The target was an ATPase from the Terrabacteria group.

Target sequence: MKVDVTSEILIARRRAEVFGYACDPDNAKAWYANITAAQWKTPKPLTVGSQCAFTARFLGRTLSYTYEVVDLRPGTRFVMRTAEGPFPMETTYVWEDGPNGTTKMILRNRGEPSGFSGLAAPVLAKAIKRANGKDLARLKAVLELAT

Starting minibinder sequence: MTEEEFDKELSEELKELYEKELEIYREREKKKGNPNFTEEDKQKFYEMFIRMVIVGGRIPSSNRKFLEE

In silico complex, binder last:
Amino acid sequence: MKVDVTSEILIARRRAEVFGYACDPDNAKAWYANITAAQWKTPKPLTVGSQCAFTARFLGRTLSYTYEVVDLRPGTRFVMRTAEGPFPMETTYVWEDGPNGTTKMILRNRGEPSGFSGLAAPVLAKAIKRANGKDLARLKAVLELAT
Amino acid sequence: MTEEEFDKELSEELKELYEKELEIYREREKKKGNPNFTEEDKQKFYEMFIRMVIVGGRIPSSNRKFLEE
């Protein structure tokens, strides 16, 4: 079964600032509602091949997964894929210039969960889109309130 | 609809989906020769389900199917 969800938001900050904050895993718990910890498994600075372990909480349970950076184009594109977890997932950030010095950020989550029926896909896509929307709104709030 | 009402409805949909998919998973395990579906089996399924919703998983080097897109 495939899941492929795209969400976007406009942030009233310059593209380089949005990129630098959002692609840094140390900031992840500040804007991802479900992430409680992020721990580097590879040395800084961030590069293709970097890995970060995330601890997340959802529906009263705690779980962990590791992402690996597979593409990094400063200010433009950032792609992570799971290095460790029950099924493959990919997260893509794209940043574009928006009107009046804003940034359009596009968040895409793709996955191919196994062991679930095809009837699960619409509900899971709805849940992922809701979570991404809340996470993006929080990112916007954090960045726009920072001076 | 308020955000609180939307989130409550989504949680109910997720709970219903969880129960439905758990039964499917249990039947598959029974057919594989695991007729005594344990609490450990249920916990494994729960972790699969929650990781799916939180956007987490594993990509072994040999199974990078997403690179084809």
């Amino acid at each position: 079964m495939k899941v492929d969800v795209t969400s976007e938001i406009l942030i009233a900050r310059r593209r380089a600032e949005v990129f630098g904050y959002a692609c840094d895993p140390d900031n992840a718990k500040a804007w991802y509602a479900n992430i409680t910890a992020a721990q580097w498994k590879t040395p800084k600075p961030l590069t293709v091949g970097s890995q970060c372990a995330f601890t997340a909480r959802f529906l009263g349970r705690t779980l962990s997964y590791t992402y690996e950076v597979v593409d990094l184009r400063p200010g433009t594109r950032f792609v992570m894929r799971t290095a460790e977890g029950p099924f493959p997932m990919e997260t893509t950030y794209v940043w574009e210039d928006g009107p009046n010095g804003t940034t359009k950020m596009i968040l895409r989550n793709r996955g191919e969960p196994s062991g679930f029926s095809g009837l699960a896909a619409p509900v899971l896509a709805k849940a992922i889109k809701r979570a991404n929307g809340k996470d993006l709104a929080r990112l916007k709030a954090v960045l726009e309130l920072a001076t | 609809m308020t955000e609180e009402e939307f989130d409550k409805e989504l949680s109910e949909e997720l709970k219903e989906l969880y129960e439905k998919e758990l039964e499917i998973y249990r039947e598959r395990e029974k057919k594989k020769g695991n007729p005594n579906f344990t609490e450990e089996d249920k916990q494994k399924f729960y972790e699969m389900f929650i990781r799916m919703v939180i956007v987490g998983g594993r990509i072994p080097s040999s199974n990078r199917k997403f690179l084809e897109e």

All structures and binding outcomes described here were predicted by computation rather than measured.

## Trial 1: I50W and G56F

Both substitutions fell in the binder's second helix, where Ile50 lay against target Phe58 and Leu63, and Gly56 had no lasting partner. When they were introduced, predicted affinity rose sharply, and the variant became the incumbent.

The binder shifted, and its Phe56 settled among target Val3, Phe87, Met89, Arg110, Gly111, Pro113, Leu124 and Ile128, while its Trp50 kept only target Phe58. Filling a largely nonpolar pocket where glycine offered no side chain was a plausible source of the gain, although neither substitution was tested alone.

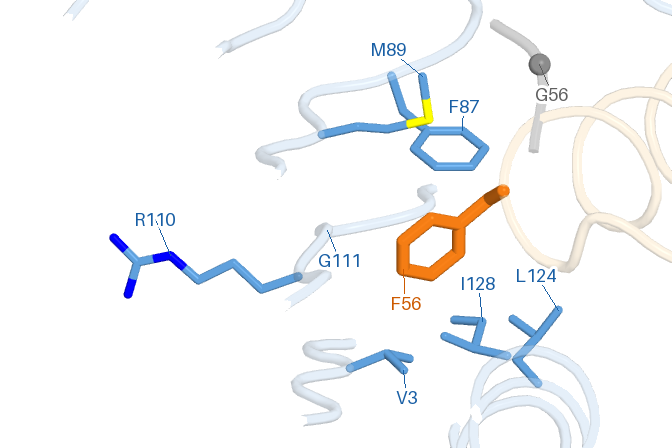
G56F among target residues including Phe87, Met89 and Ile128, with the old residue in gray laid onto the new pose, the new side chain in orange and the target's residues in blue. Throughout, dashed lines are the polar contacts of just the one model drawn; the discussion ignores those that don't recur across predictions.

## Trial 2: F56L

Leucine replaced the binder's newly installed Phe56 in the pocket around target Phe87, Met89 and Ile128. The substitution had no appreciable effect on modelled binding, and the incumbent stayed.

Leu56 reached most of the same lining, though not target Arg110 or Leu124. The pocket apparently accepted a sizeable hydrophobic group without requiring an aromatic ring.

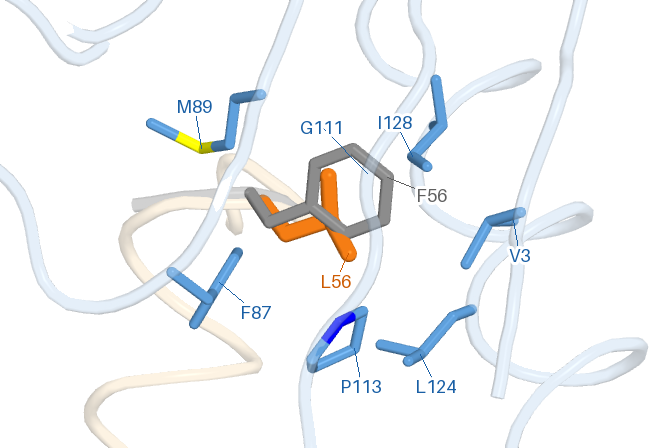
F56L amid target Val3, Phe87, Met89, Gly111, Pro113, Leu124 and Ile128.

## Trial 3: L10A

Leu10, in the binder's first helix, rested against target Lys126 and Ala127. With L10A, the design was predicted to rank far below the incumbent as a binder, so leucine was kept.

No reliable placement on the target emerged. Alanine was probably too short to cover the nonpolar surface offered by the lysine's hydrocarbon stem and the adjacent methyl group.

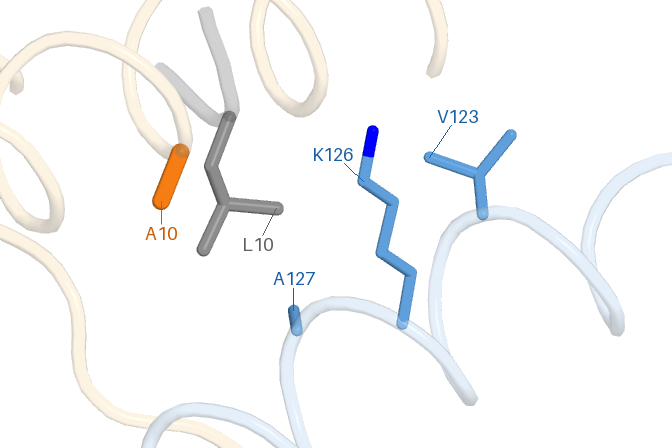
L10A beside target Val123, Lys126 and Ala127.

## Trial 4: F6Y and R28W

In the binder's first helix, Phe6 leaned on target Lys126 and Arg130, and Arg28 donated a hydrogen bond to the backbone of target Gly115. When both were replaced, computed affinity fell steeply, and the pair was discarded.

In a shifted pose, binder Tyr6 retained only target Arg130, and Trp28 found no stable contact. Losing the backbone bond may have loosened that end of the helix, but the two effects could not be separated.

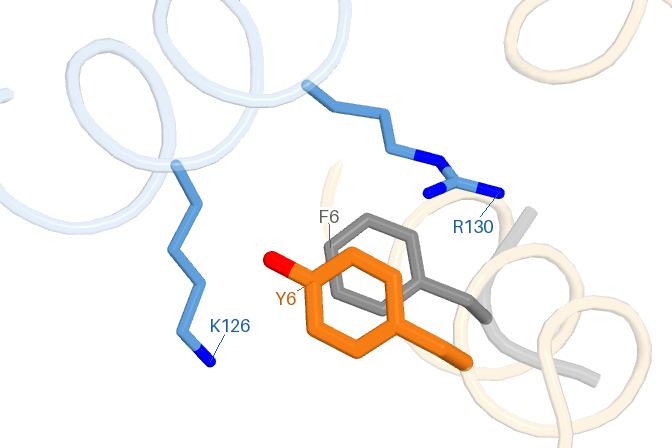
F6Y beside target Lys126 and Arg130.

## Trial 5: L17F

Binder Leu17, midway along the first helix, covered target Leu119, Ala120 and Val123. Exchanging it for phenylalanine was unfavorable for predicted binding, and the incumbent stood.

The ring met target Ala120 and Val123 but missed Leu119, and the backbone of binder Ile54 lost its hydrogen bond to target Asn34. This aliphatic patch seemed to fit a branched side chain better than a broad, flat one.

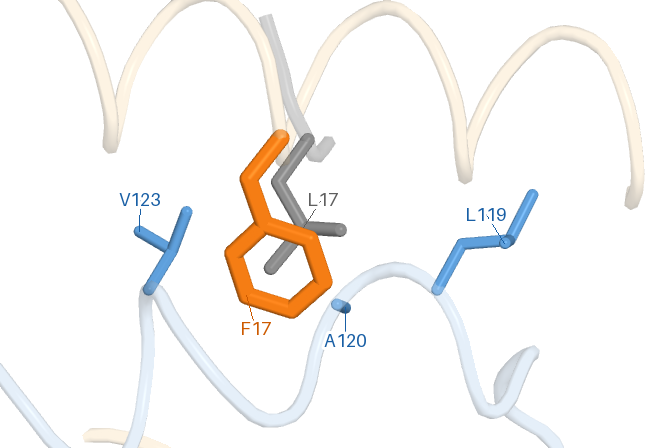
L17F with target Leu119, Ala120 and Val123.

## Trial 6: M52L and F56L

Binder Met52 touched target Pro113, Phe116 and Leu124, one helical turn from the pocket-filling Phe56. With leucine at both positions, the variant was expected to rank below the incumbent and was set aside.

The pose moved. Binder Leu52 kept its partners and added target Phe87, but Leu56 reached only target Phe87, Pro113 and Ile128. Since F56L alone had been neutral, the cost appeared to come from M52L or the combination, perhaps because branching at 52 altered how the neighboring leucine sat.

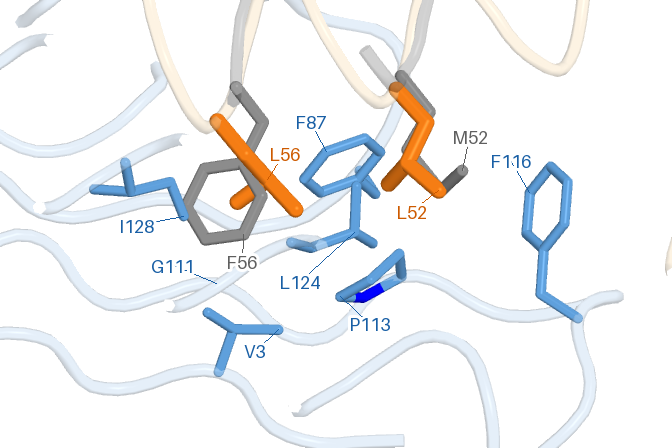
M52L and F56L among target residues including Phe87, Pro113, Phe116 and Ile128.

## Trial 7: F6K

Lysine replaced binder Phe6, whose ring lay along target Lys126 and Arg130. Predicted affinity rose, and F6K was carried forward in a new incumbent.

Lys6 still rested against target Arg130, bringing like charges close, so the local contacts did not explain the gain. Changes elsewhere may have contributed: binder Glu3 formed a backbone hydrogen bond to target Arg130, binder Glu47 met target Arg61, and binder Arg51 bonded to the backbone of target Ser64.

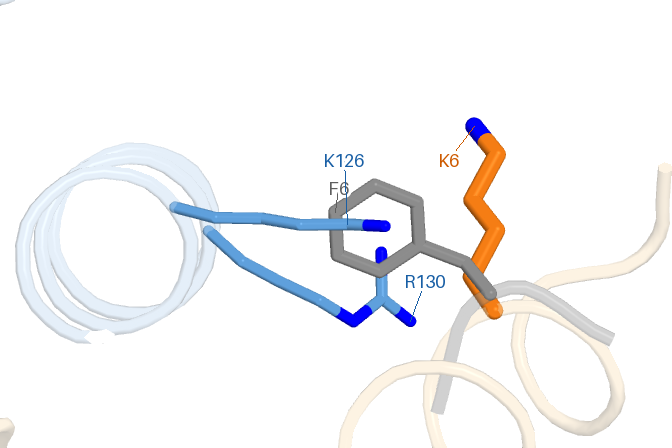
F6K beside target Lys126 and Arg130.

## Trial 8: D7Q and L14M

On the binder's first helix, Asp7 formed salt bridges with target Arg130 and Lys134, while Leu14 contacted target Val123. The paired substitutions were strongly unfavorable for modelled binding and were dropped.

The binder moved, leaving its Gln7 with just a hydrogen bond to target Lys134 and its Met14 grazing target Val123. Removing a charge opposite a basic patch and loosening a hydrophobic contact could each have been costly.

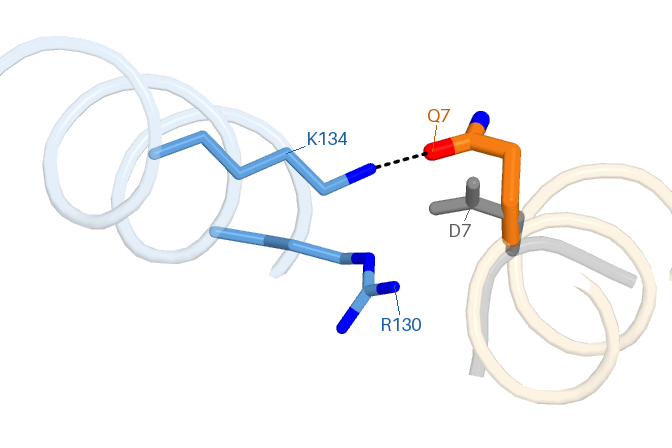
D7Q with target Arg130 and Lys134.

## Trial 9: D7W and E21W

Tryptophan replaced both binder Asp7, the partner of target Arg130 and Lys134, and binder Glu21, farther along the same helix. The latter lay against target Phe116 and Ser117, hydrogen bonding to the serine's side chain and backbone. With these substitutions, the design ranked far below the incumbent in predicted binding and was not kept.

Its position on the target was too uncertain to assign contacts. Bulky, neutral indoles presumably could not reproduce the carboxylates' polar interactions, though either change might have dominated.

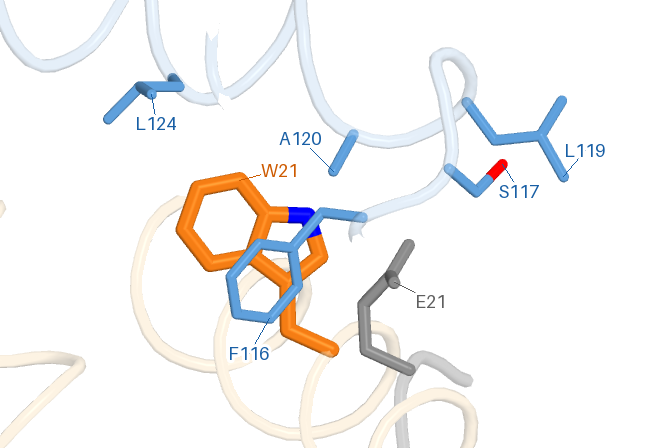
E21W with target Phe116, Ser117, Leu119, Ala120 and Leu124.

## Trial 10: E3L and E21M

Glu3, near the binder's amino terminus, held target Arg130 through a salt bridge and a backbone hydrogen bond, while binder Glu21 engaged target Phe116 and Ser117. When leucine and methionine took their places, expected affinity dropped greatly, and both glutamates stayed.

Again no dependable complex was obtained. This trial and the previous one both removed Glu21, suggesting that its hydrogen bonds mattered, but each also removed an acidic partner of target Arg130.

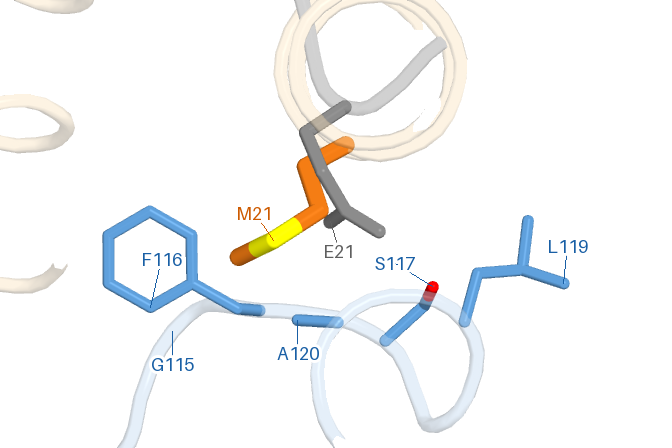
E21M, laid onto the earlier design's pose, near target Gly115, Phe116, Ser117, Leu119 and Ala120.

## Trial 11: M48K

Met48, in the binder's second helix, bordered target Phe116. Replacing it with lysine had essentially no predicted effect, and the incumbent was retained.

Lys48 touched the same ring. Its methylene chain probably stood in for methionine while its charged tip remained accessible to water.

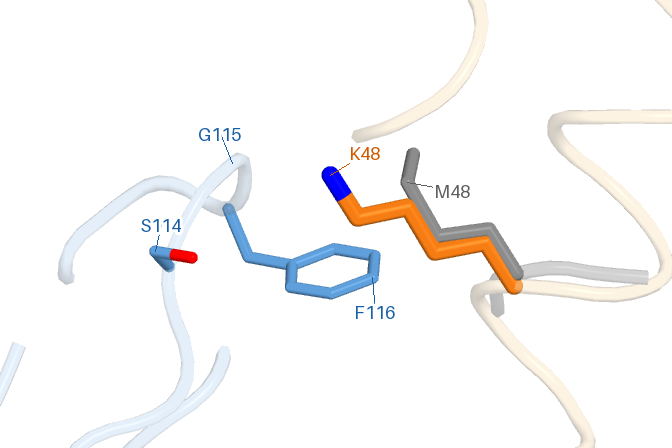
M48K near target Ser114, Gly115 and Phe116.

## Trial 12: I54V

Binder Ile54, late in the second helix, contacted target Phe58 and Leu63 and made a backbone hydrogen bond to target Asn34. With I54V, the design was predicted to rank alongside the incumbent, which remained in place.

Val54 preserved all these interactions. Isoleucine's extra carbon seemed dispensable, as valine offered similar branching and the hydrogen bond came from the main chain.

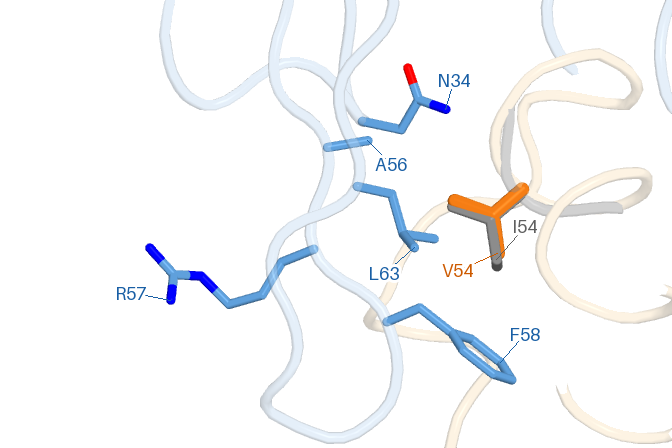
I54V among target Asn34, Ala56, Arg57, Phe58 and Leu63.

## Trial 13: R64V

Arg64, in the binder's third helix, only brushed target Phe58. When valine was put there, computed affinity held, and the substitution was not adopted.

Val64 made no persistent contact with the target. So marginal a position probably had little to lose.

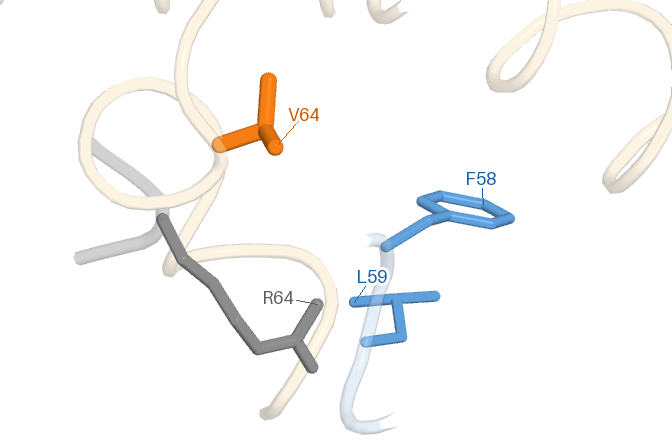
R64V with target Phe58 and Leu59.

## Trial 14: F56M

Methionine replaced binder Phe56 in the pocket that included target Val3, Phe87, Met89 and Pro113. The change was neutral for predicted binding, and phenylalanine stayed.

Met56 met nearly the same residues, trading target Pro113 for Leu124. As with leucine alone, hydrophobic bulk and reach appeared to matter more than aromaticity.

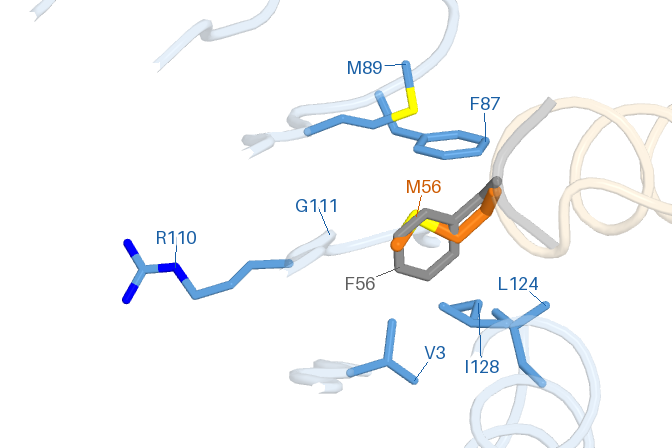
F56M amid target Val3, Phe87, Met89, Arg110, Gly111, Leu124 and Ile128.

## Trial 15: M52L and F56V

Binder Met52 now lay against target Phe87, Pro113, Phe116 and Leu124, beside the pocket occupied by binder Phe56. With leucine and valine in their respective places, the variant was expected to rank far below the incumbent and was rejected.

Leu52 kept methionine's partners, but Val56 touched only target Phe87, Met89 and Ile128. Valine probably underfilled the pocket, although M52L, also present in the unfavorable pair of trial 6, may have shared responsibility.

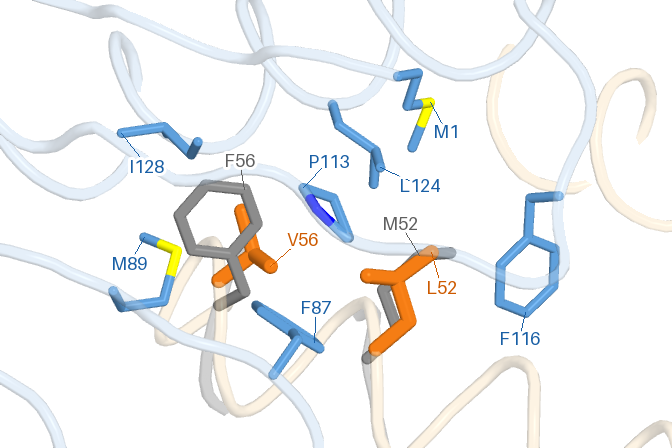
M52L and F56V among target residues including Phe87, Met89, Phe116 and Ile128.

## Trial 16: R58N

Arg58, in the loop after the binder's second helix, lay against target Tyr32, hydrogen bonded to target Asn132 and formed a salt bridge with target Asp135. When asparagine was introduced, modelled affinity fell, and arginine was kept.

Asn58 instead made hydrogen bonds to target Asn34 and Asp135. These apparently did not compensate for arginine's reach and positive charge.

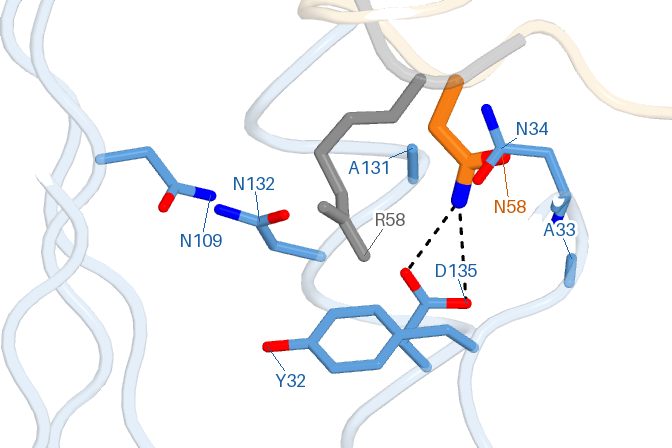
R58N among target residues including Tyr32, Asn34, Asn132 and Asp135.

## Trial 17: M52Q

Glutamine replaced binder Met52 against target Phe87, Pro113, Phe116 and Leu124. There was no evident effect on predicted binding, and the incumbent continued.

Gln52 kept the aromatic partners, gave up the others and hydrogen bonded to the backbone of target Ser114. That bond may have offset the lost nonpolar contact. Unlike leucine, glutamine also preserved methionine's slender, flexible stem.

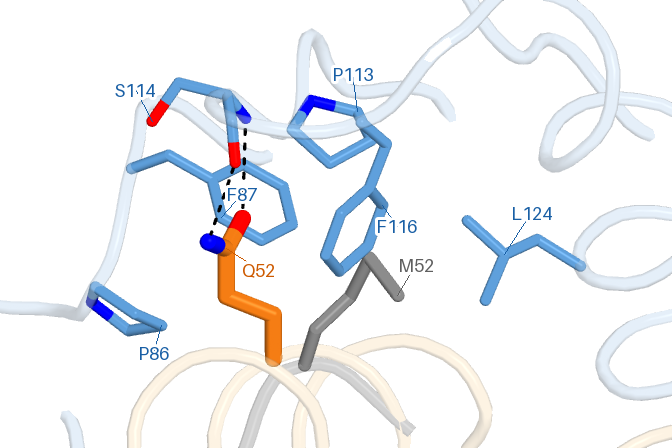
M52Q with target Pro86, Phe87, Pro113, Ser114, Phe116 and Leu124.

## Trial 18: F49I and P60A

Phe49, in the binder's second helix, met target Phe116, while Pro60, in the following loop, skimmed target Ala33 and Asn34. With both substitutions, the design ranked far below the incumbent in computed binding and went no further.

Binder Ile49 still touched target Phe116, whereas Ala60 had no consistent partner. The loss of contact between aromatic rings, altered loop geometry or both could have been responsible, and the contacts did not settle which.

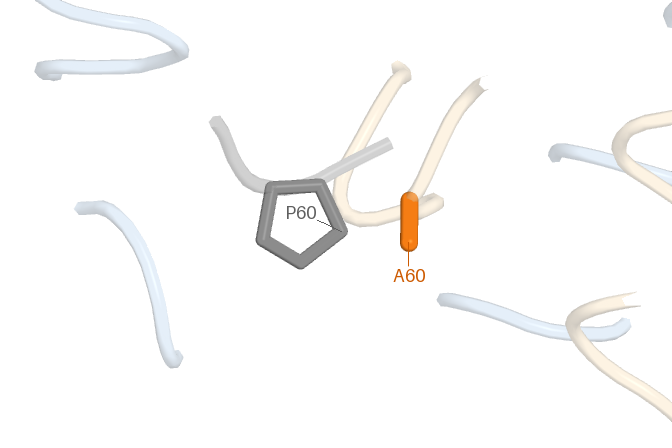
P60A, with the old binder laid onto the new pose and no target residue near enough to be drawn.

## Trial 19: P60S

Serine replaced binder Pro60, which lay at the edge of contact with target Ala33 and Asn34. Predicted affinity rose, and the variant became the incumbent.

Ser60 settled against target Ala33. Binder Arg58 also reached target Asn34, and binder Arg51 and Val55 reached target Leu63, although some contacts with target Phe58, Leu59 and Arg61 lapsed. Releasing proline's constraint may have helped the loop adjust. Alanine would have released it too, but any benefit could have been masked by F49I.

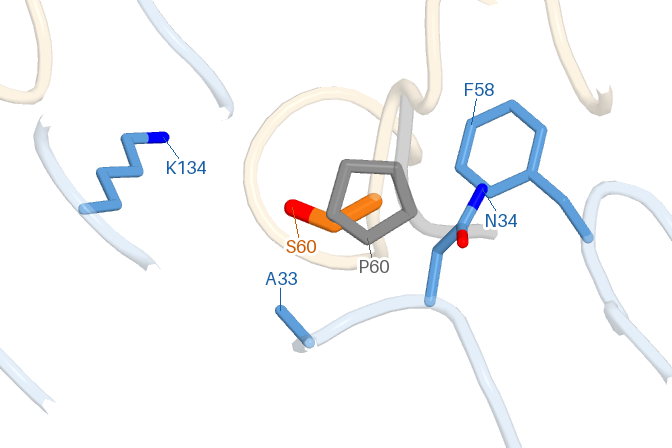
P60S near target Ala33, Asn34, Phe58 and Lys134.

## What the predictions favored

The best design overall carried F6K, I50W, G56F and P60S, and ranked far above the starting minibinder in predicted binding, with a confidently modelled interface.

Final sequence: MTEEEKDKELSEELKELYEKELEIYREREKKKGNPNFTEEDKQKFYEMFWRMVIVFGRISSSNRKFLEE

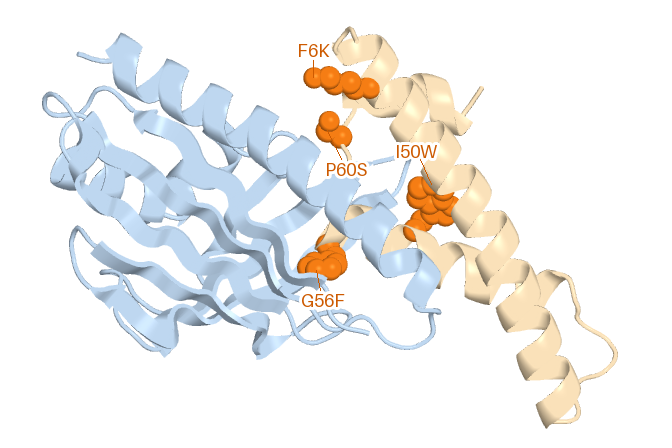
The whole final complex, with the target in pale blue, the binder in pale orange and the side chains that differ from the start as orange spheres.

On the binder's second helix, the predictions favored a substantial hydrophobic side chain at position 56, in the pocket around target Phe87, Met89 and Ile128. Phenylalanine, leucine and methionine served comparably, and position 52 accepted methionine or glutamine. Binder Phe49 against target Phe116 was safest retained, as was Trp50, though neither was tested in isolation. In the binder's loop, arginine was preferred at 58, opposite target Asp135, and serine at 60. Positions 48, 54 and 64 tolerated the replacements tried.

On the binder's first helix, the favored designs kept leucines at 10, 14 and 17 against the target helix spanning Leu119 to Ala127, and lysine outranked phenylalanine at 6. They also kept acids at 3 and 7 facing the basic patch of target Arg130 and Lys134, Glu21 bonded to target Ser117, and Arg28 bonded to target Gly115. The evidence for those polar anchors and for binder Leu14 came only from paired substitutions.

The predictions argued against shrinking binder Leu10 to alanine, placing phenylalanine at 17, trading Arg58 for a short neutral amide, combining leucine at 52 with a smaller residue at 56, or stripping the first helix of its target-facing carboxylates.